# Antibody Fv swaps against a clostridial DUF2577 protein

The starting design is an antibody Fv modelled against a DUF2577 domain-containing protein from Clostridia.

Target: MKDPYVEFINLMKDRGADKNPPSIQIGQMVSANILKIGELQLTSDDFYVADYLKENYKRNLEVDGSTREYITKDGLKAGDTVAVLATEDRQTFIVLCKVDKP

Starting design: VH: QVQLVQSGAEVKKPGASVKVSCKASGYSLSGANTHWVRQAPGQGLEWMGETYSLDSEATYNEKFKGKATMTRDTSTSTAYMELSSLRSEDTAVYYCTISYPGSWPLQYWGQGTLVTVSS VL: DIVMTQTPLSLSVTPGQPASISCRSSQSLVDEFGIVRLEWYLQKPGQSPKLLIYKVSNRASGVPDRFSGSGSGTGFTLKISRVEAEDVGVYYCFQSLGLLRTFGGGTKLEIK

Backbone model:
Amino acid sequence: MKDPYVEFINLMKDRGADKNPPSIQIGQMVSANILKIGELQLTSDDFYVADYLKENYKRNLEVDGSTREYITKDGLKAGDTVAVLATEDRQTFIVLCKVDKP
Amino acid sequence: QVQLVQSGAEVKKPGASVKVSCKASGYSLSGANTHWVRQAPGQGLEWMGETYSLDSEATYNEKFKGKATMTRDTSTSTAYMELSSLRSEDTAVYYCTISYPGSWPLQYWGQGTLVTVSS
Amino acid sequence: DIVMTQTPLSLSVTPGQPASISCRSSQSLVDEFGIVRLEWYLQKPGQSPKLLIYKVSNRASGVPDRFSGSGSGTGFTLKISRVEAEDVGVYYCFQSLGLLRTFGGGTKLEIK
Repeated sequence: MKDPYVEFINLMKDRGADKNPPSIQIGQMVSANILKIGELQLTSDDFYVADYLKENYKRNLEVDGSTREYITKDGLKAGDTVAVLATEDRQTFIVLCKVDKP
Repeated sequence: QVQLVQSGAEVKKPGASVKVSCKASGYSLSGANTHWVRQAPGQGLEWMGETYSLDSEATYNEKFKGKATMTRDTSTSTAYMELSSLRSEDTAVYYCTISYPGSWPLQYWGQGTLVTVSS
Repeated sequence: DIVMTQTPLSLSVTPGQPASISCRSSQSLVDEFGIVRLEWYLQKPGQSPKLLIYKVSNRASGVPDRFSGSGSGTGFTLKISRVEAEDVGVYYCFQSLGLLRTFGGGTKLEIK
């Protein structure tokens, strides 16, 4: 007796139990090009940054029916706290966002 | 510089287990991914698996799942690889080697530990 | 698993002459960021392996410039422009794509 819903749920449980994905990590920017996560130190060759966190990021905004180009002048700097996610193989790191205490 | 010093050669009987150690000196193991590599007599290199410094998770070559267990103790800068239910075909030199996350090449290698399984 | 096939199994080279070692992968070694995850290692007689080349063509620190790597996707070549006595050993290609790593079968280099 095989209920398709039960089989689907068991597949989801098996997939979840067999996966060891990395969790989100909190890191500190040592400089614009150096990221630290605990004892792990990464240089700019070792991580990617979400495009909206980069200096000179361009964004088109519609204001009153007109499209305007908006350019972000701020980049990551020393002392910034960031949320970071690694790829499944823990070889590549992605800075997702800056985080601050409220 | 960084050195990896492995425990000495072992002679074991079939059915026993062995635990090979790999002690890092000249730096902390906490920032490194540790890999284990097997080389049977006269044979090539065979990657066994890896433990990650980021979260202490591990990935095993399927051939060694259930045979090998890889652990580490960051307080002593020592990695371990235990082989269970030894058979004669487990006779090999076992290397520990490390990579740094983001810099994935196997940069530093231990001297190797010969494990001999004979009756 | 990604199968890595090396050719030749061995070669014997007169000192000062070039050598070429090939490695093929059963699938592309290009990752999601466009990086090709192919490395070369040398194991000299009685020694542990040492890194020679990473990312197909980048020499590791201390590796002489007579060593060069090339290739794309699934086909890779290690070249030694002028073989020296110290180059004797077994050369391995290695893929570091994804979760499971694999070595090639090795190529033994000898001096004639």

Numbering is sequential along each chain. VH L54 lies against target Q25, I37, R90 and F93. Target R90 also meets VH Y52 and forms a salt bridge with VH D55, while VH G102 and W104 engage target Q91. VL F33 rests on target Y48, T87 and T92.

All structures and effects here come from computational prediction, not measurement.

## Round 1: VL E32D + I35N + V36T

This trio is a predicted non-event for binding and is not kept. Originally, VL E32 grazes target T87, VL I35 grazes target Y48, and VL V36 has no stable contact, so there may be little to lose. The variant's pose is uncertain.

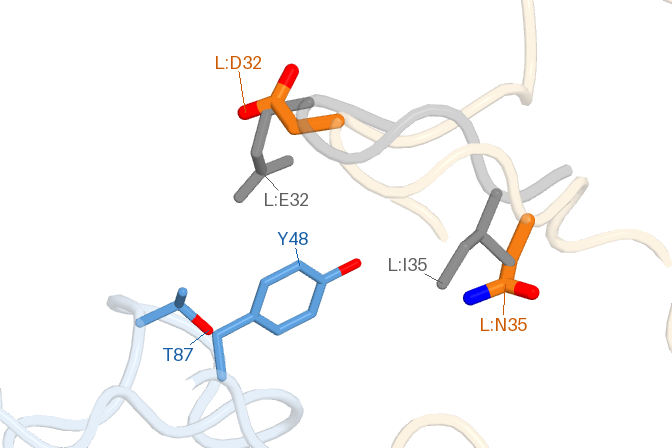
VL E32D + I35N near target Y48 and T87, with old side chains gray, new ones orange and target residues blue. Each close-up shows one of several predicted models, with close polar atoms joined by dashes; a bond that most other predictions lack is treated as absent in the text.

## Round 2: VH G31A + VH E50M + VL L99V

Grafting these onto the starting design loosens its predicted grip. Beforehand, VL L99 sits against target E88 and D89, VH G31 brushes target L40, and VH E50 is unengaged. The shorter valine may lose reach, but no reliable pose confirms this.

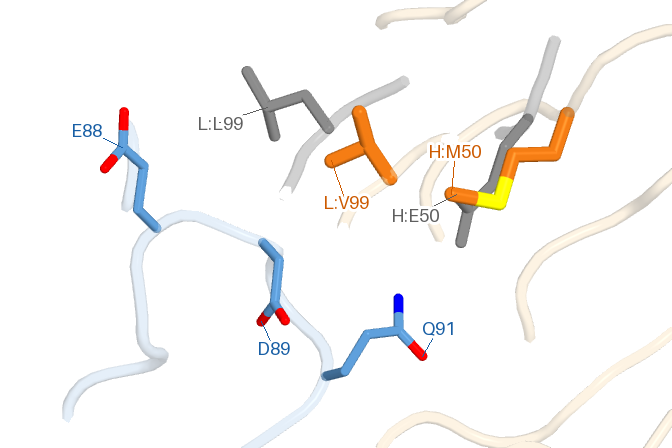
VL L99V + VH E50M with target E88, D89 and Q91.

## Round 3: VH D55S

Applied alone, this swap is predicted to disfavor binding. The variant cannot be placed reliably, but neutral serine cannot replace aspartate's salt bridge to target R90, the likely cost.

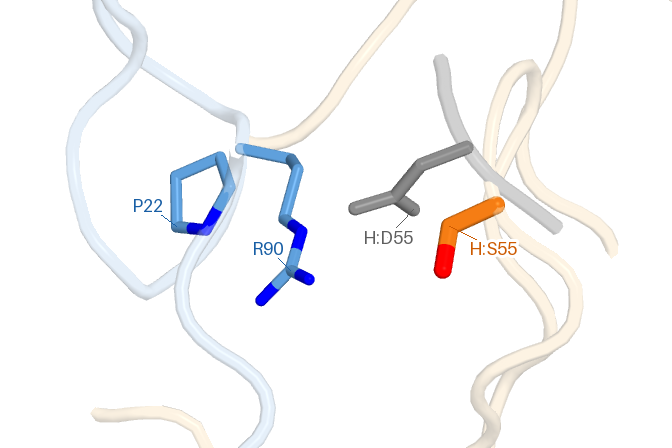
VH D55S laid onto the earlier pose, with target P22 and R90.

## Round 4: VH S53A + S103H

This variant is a stronger predicted binder and becomes the best design so far. Neither serine has a lasting contact. Now VH A53 meets target L40, a hydrophobic match, while VH H103 lies against target Q91 and hydrogen-bonds to T92. VH W104 also gains a hydrogen bond to target D46. Either swap could be responsible.

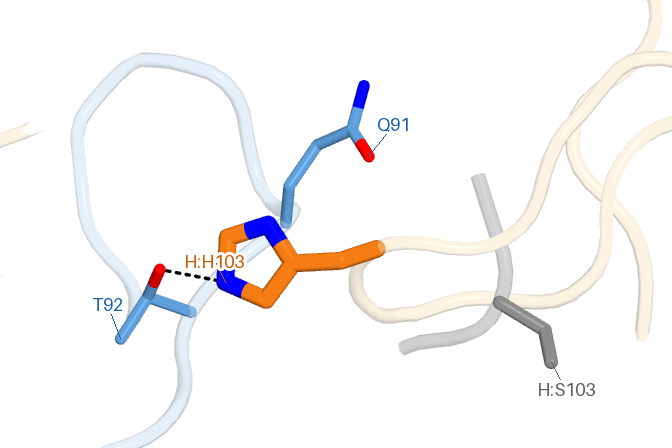
VH S103H with target Q91 and T92, the old binder laid onto the new pose.

## Round 5: VH A53R + L54I + D55S

Once these swaps are made, the binder is expected to grip far more loosely. Its pose is unresolved. Besides removing the salt bridge again, the set puts a long, charged side chain by target L40 and reshapes the leucine covering target I37 and F93, plausibly disturbing that hydrophobic patch.

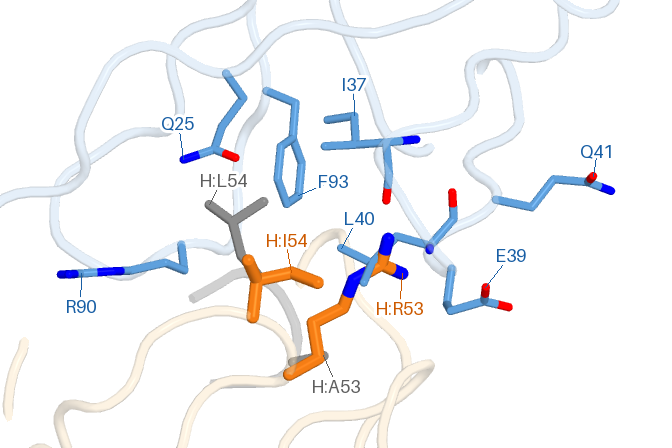
VH L54I + A53R laid onto the earlier pose, with target Q25, I37, E39, L40, Q41, R90 and F93.

## Round 6: VH Y52L + VL R101D

This pair is a large predicted loss for binding. With no dependable pose, the reasons are inferred: leucine lacks the ring that lies on target D89 and R90, and aspartate may repel target D89, which VL R101 skims.

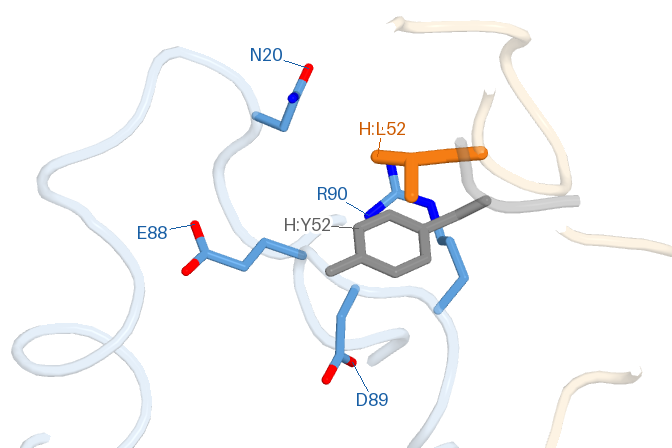
VH Y52L with target N20, E88, D89 and R90.

## Round 7: VL V30S

Adding this swap to the best design so far leaves its modelled grip about the same. Neither valine nor serine engages the target, and the swap is set aside.

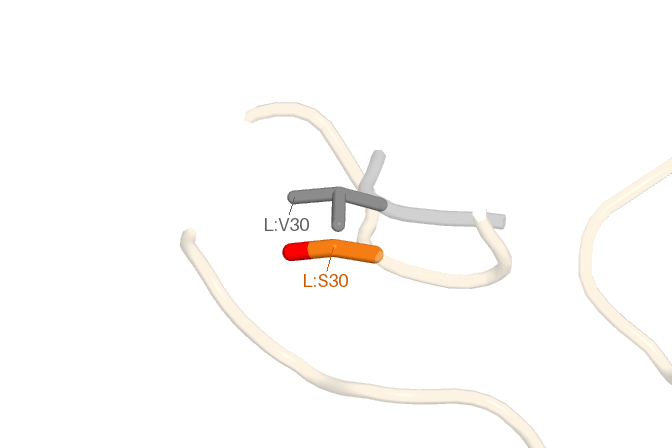
VL V30S, with no target residue close enough to draw.

## Round 8: VH G31S + Y52L

Together, these are predicted to disfavor binding heavily, and no clear pose emerges. VH G31 only brushes target L40, so losing the tyrosine against target D89 and R90 is the likelier cause. That fits round 6, though VH Y52L is never tested alone.

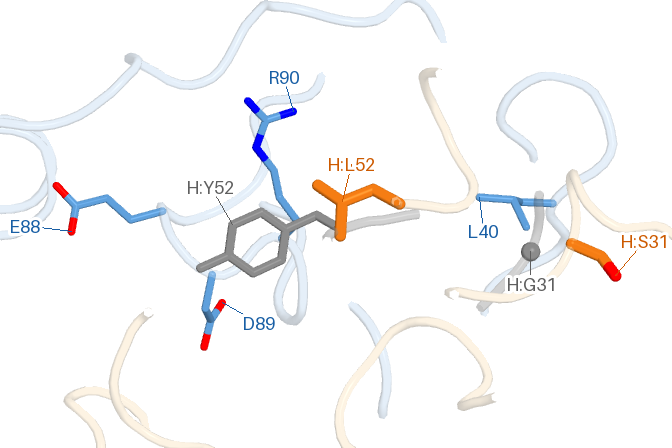
VH Y52L + G31S with target L40, E88, D89 and R90.

## Round 9: VL L38R

The VL L38R variant is a stronger predicted binder and is carried forward. Neither side chain holds the target. Elsewhere, VH E57 gains a hydrogen bond to target N20 and VH P101 leaves target F93. The effect seems indirect, and the contacts do not reveal how it arises.

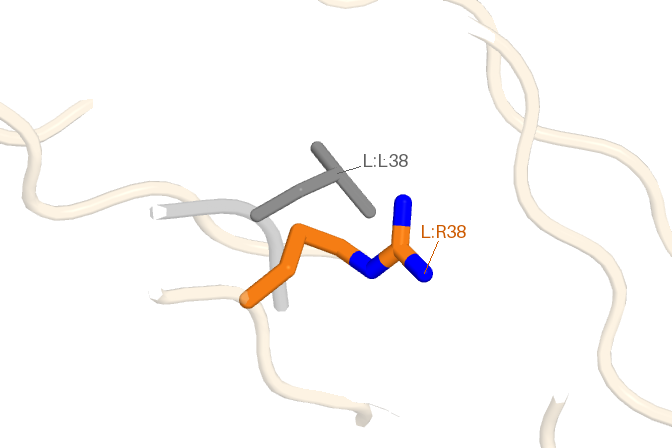
VL L38R, with no target residue within drawing range.

## Round 10: VH A53P + VH S56D + VL V30L + VL E32D

With these in place, the expected grip is much looser. Only VH A53 has a prior contact, with target L40. Proline might distort its loop, but the pose is too uncertain to assign blame.

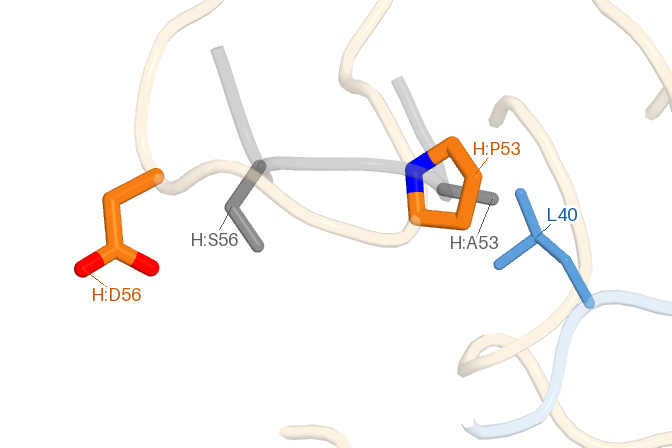
VH A53P + S56D laid onto the earlier pose, with target L40.

## Round 11: VH S30G + VH S56D + VL V30S + VL L97V

This set is a predicted gain, and all four swaps are kept. VH S30 hydrogen-bonds to target E39, whereas glycine merely grazes target E39 and L40. The other positions stay unengaged, so these contacts leave the gain unexplained.

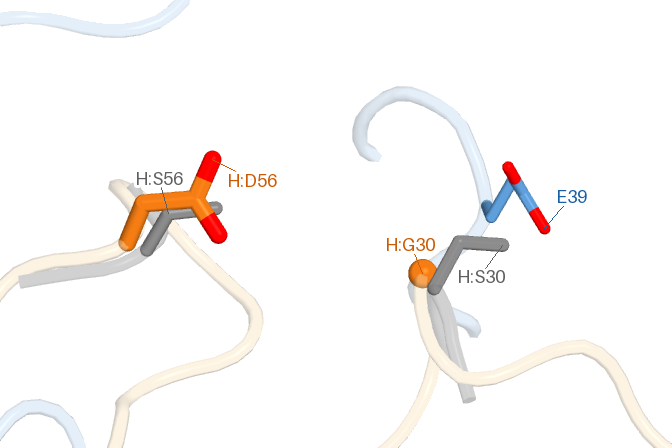
VH S30G + S56D with target E39.

## Round 12: VH G30D

Grafting this onto the best design so far loosens its computed grip. Aspartate presses against target E39, and VH S28 loses its hydrogen bond to that residue. Like-charge repulsion may outweigh a new salt bridge between VL K55 and target D45.

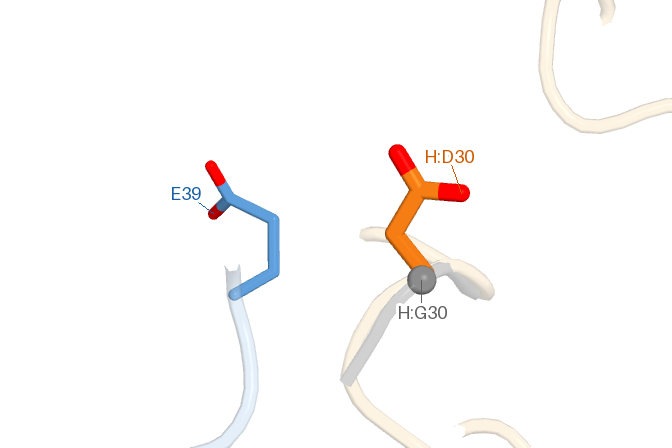
VH G30D beside target E39.

## Round 13: VH S99A + VH Y100I + VL D31N

These swaps favor predicted binding and are carried forward. None of the new residues holds the target, and VL D31's faint contact with target T92 disappears.

Their neighbors shift: VH P101 trades target L40 for L42, VH H103 trades target Q91 for D45, and the VH G102 backbone hydrogen-bonds to target D46. CDR-H3 may be settling better against the target helix.

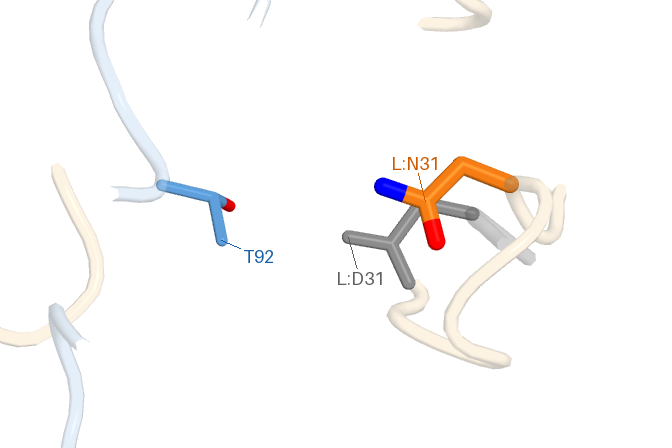
VL D31N with target T92.

## Round 14: VH G30S + VH T34I + VH A53P + VL E32D

This variant is a weaker predicted binder. VH S30 meets target E39, proline keeps alanine's contact with target L40, and the other two sites remain unengaged. VH L54 comes away from target R90, which may account for the decline.

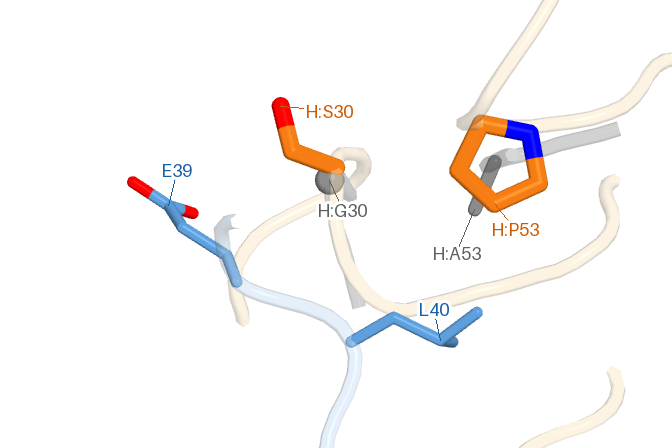
VH G30S + A53P with target E39 and L40.

## Round 15: VH G31D + VL R37L + VL G98P

After these swaps, the binder is expected to hold far more loosely. Leucine cannot supply VL R37's hydrogen bond to target Q91, aspartate adds negative charge near target E39, and proline stiffens a loop near target D89. Without a trustworthy pose, all remain suspects.

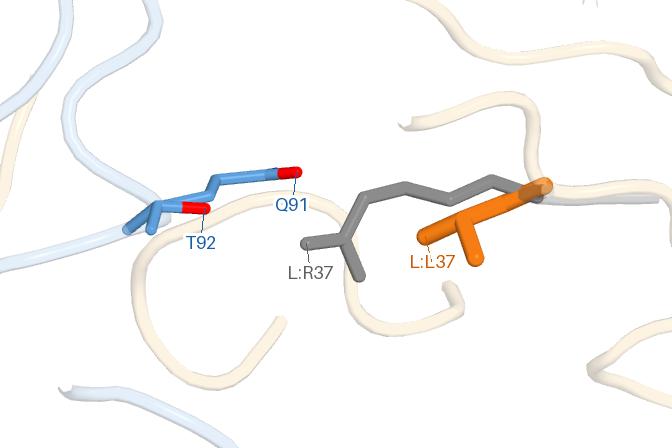
VL R37L laid onto the earlier pose, with target Q91 and T92.

## Round 16: VH N33Q + VL E32W + VL R101L

This trio is a large predicted loss. The longer VH Q33 turns a glancing contact into a hydrogen bond with the target R90 backbone, while the new VL residues only skim the surface. However, VH L54 leaves target R90 and VH W104 loses its hydrogen bond to target D46, apparently a poor trade.

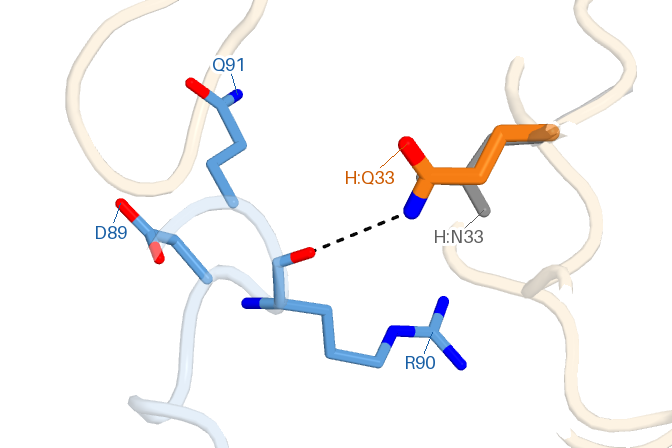
VH N33Q with target D89, R90 and Q91.

## Round 17: VH G30H + A53W

Applied to the best design so far, this pair disfavors modelled binding. Histidine just brushes target E39. Tryptophan spreads over target I37, L40, R90 and F93, but VH L54 loses target I37, L40 and F93. The large ring seems to displace a leucine that already suits the patch.

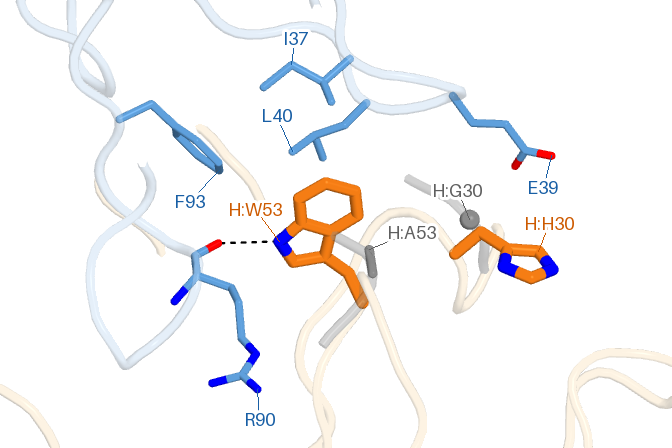
VH A53W + G30H with target I37, E39, L40, R90 and F93.

## The final design and what the target wants

The round 13 design is best overall, with far better predicted binding than the start. It carries VH S30G + S53A + S56D + S99A + Y100I + S103H and VL V30S + D31N + L38R + L97V.

Final design: VH: QVQLVQSGAEVKKPGASVKVSCKASGYSLGGANTHWVRQAPGQGLEWMGETYALDDEATYNEKFKGKATMTRDTSTSTAYMELSSLRSEDTAVYYCTIAIPGHWPLQYWGQGTLVTVSS VL: DIVMTQTPLSLSVTPGQPASISCRSSQSLSNEFGIVRREWYLQKPGQSPKLLIYKVSNRASGVPDRFSGSGSGTGFTLKISRVEAEDVGVYYCFQSVGLLRTFGGGTKLEIK

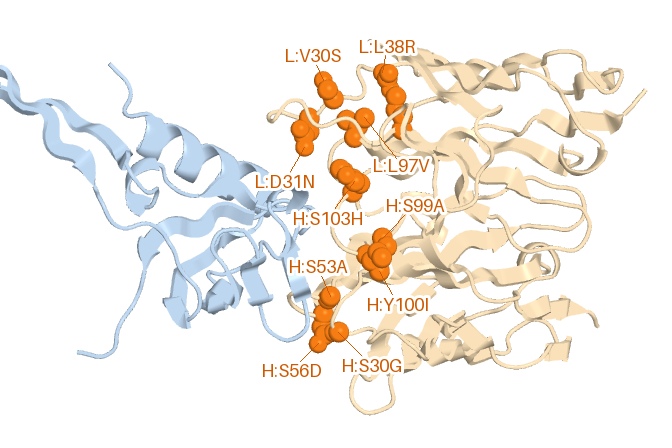
The final complex, target pale blue and binder pale orange, with side chains that differ from the start as orange spheres.

The predictions favor compact hydrophobic side chains, VH A53 and L54, on the target's I37, L40 and F93 patch, with aromatic VH Y52 and acidic VH D55 around target R90. Hydrogen bonds link VH G102 and W104 to target D46, VL R37 to target Q91, VH S28 to target E39, and VH E57 to target N20. Aromatic VL F33 and aliphatic VL L99 add packing. Arginine is favored at VL 38 despite making no steady contact.

The clearest things to avoid are removing the VH D55 charge and placing an acid at VH 30. Combined swaps also argue, less directly, against bulk or proline at VH 53 and against replacing VH Y52, VL R37 or VL R101.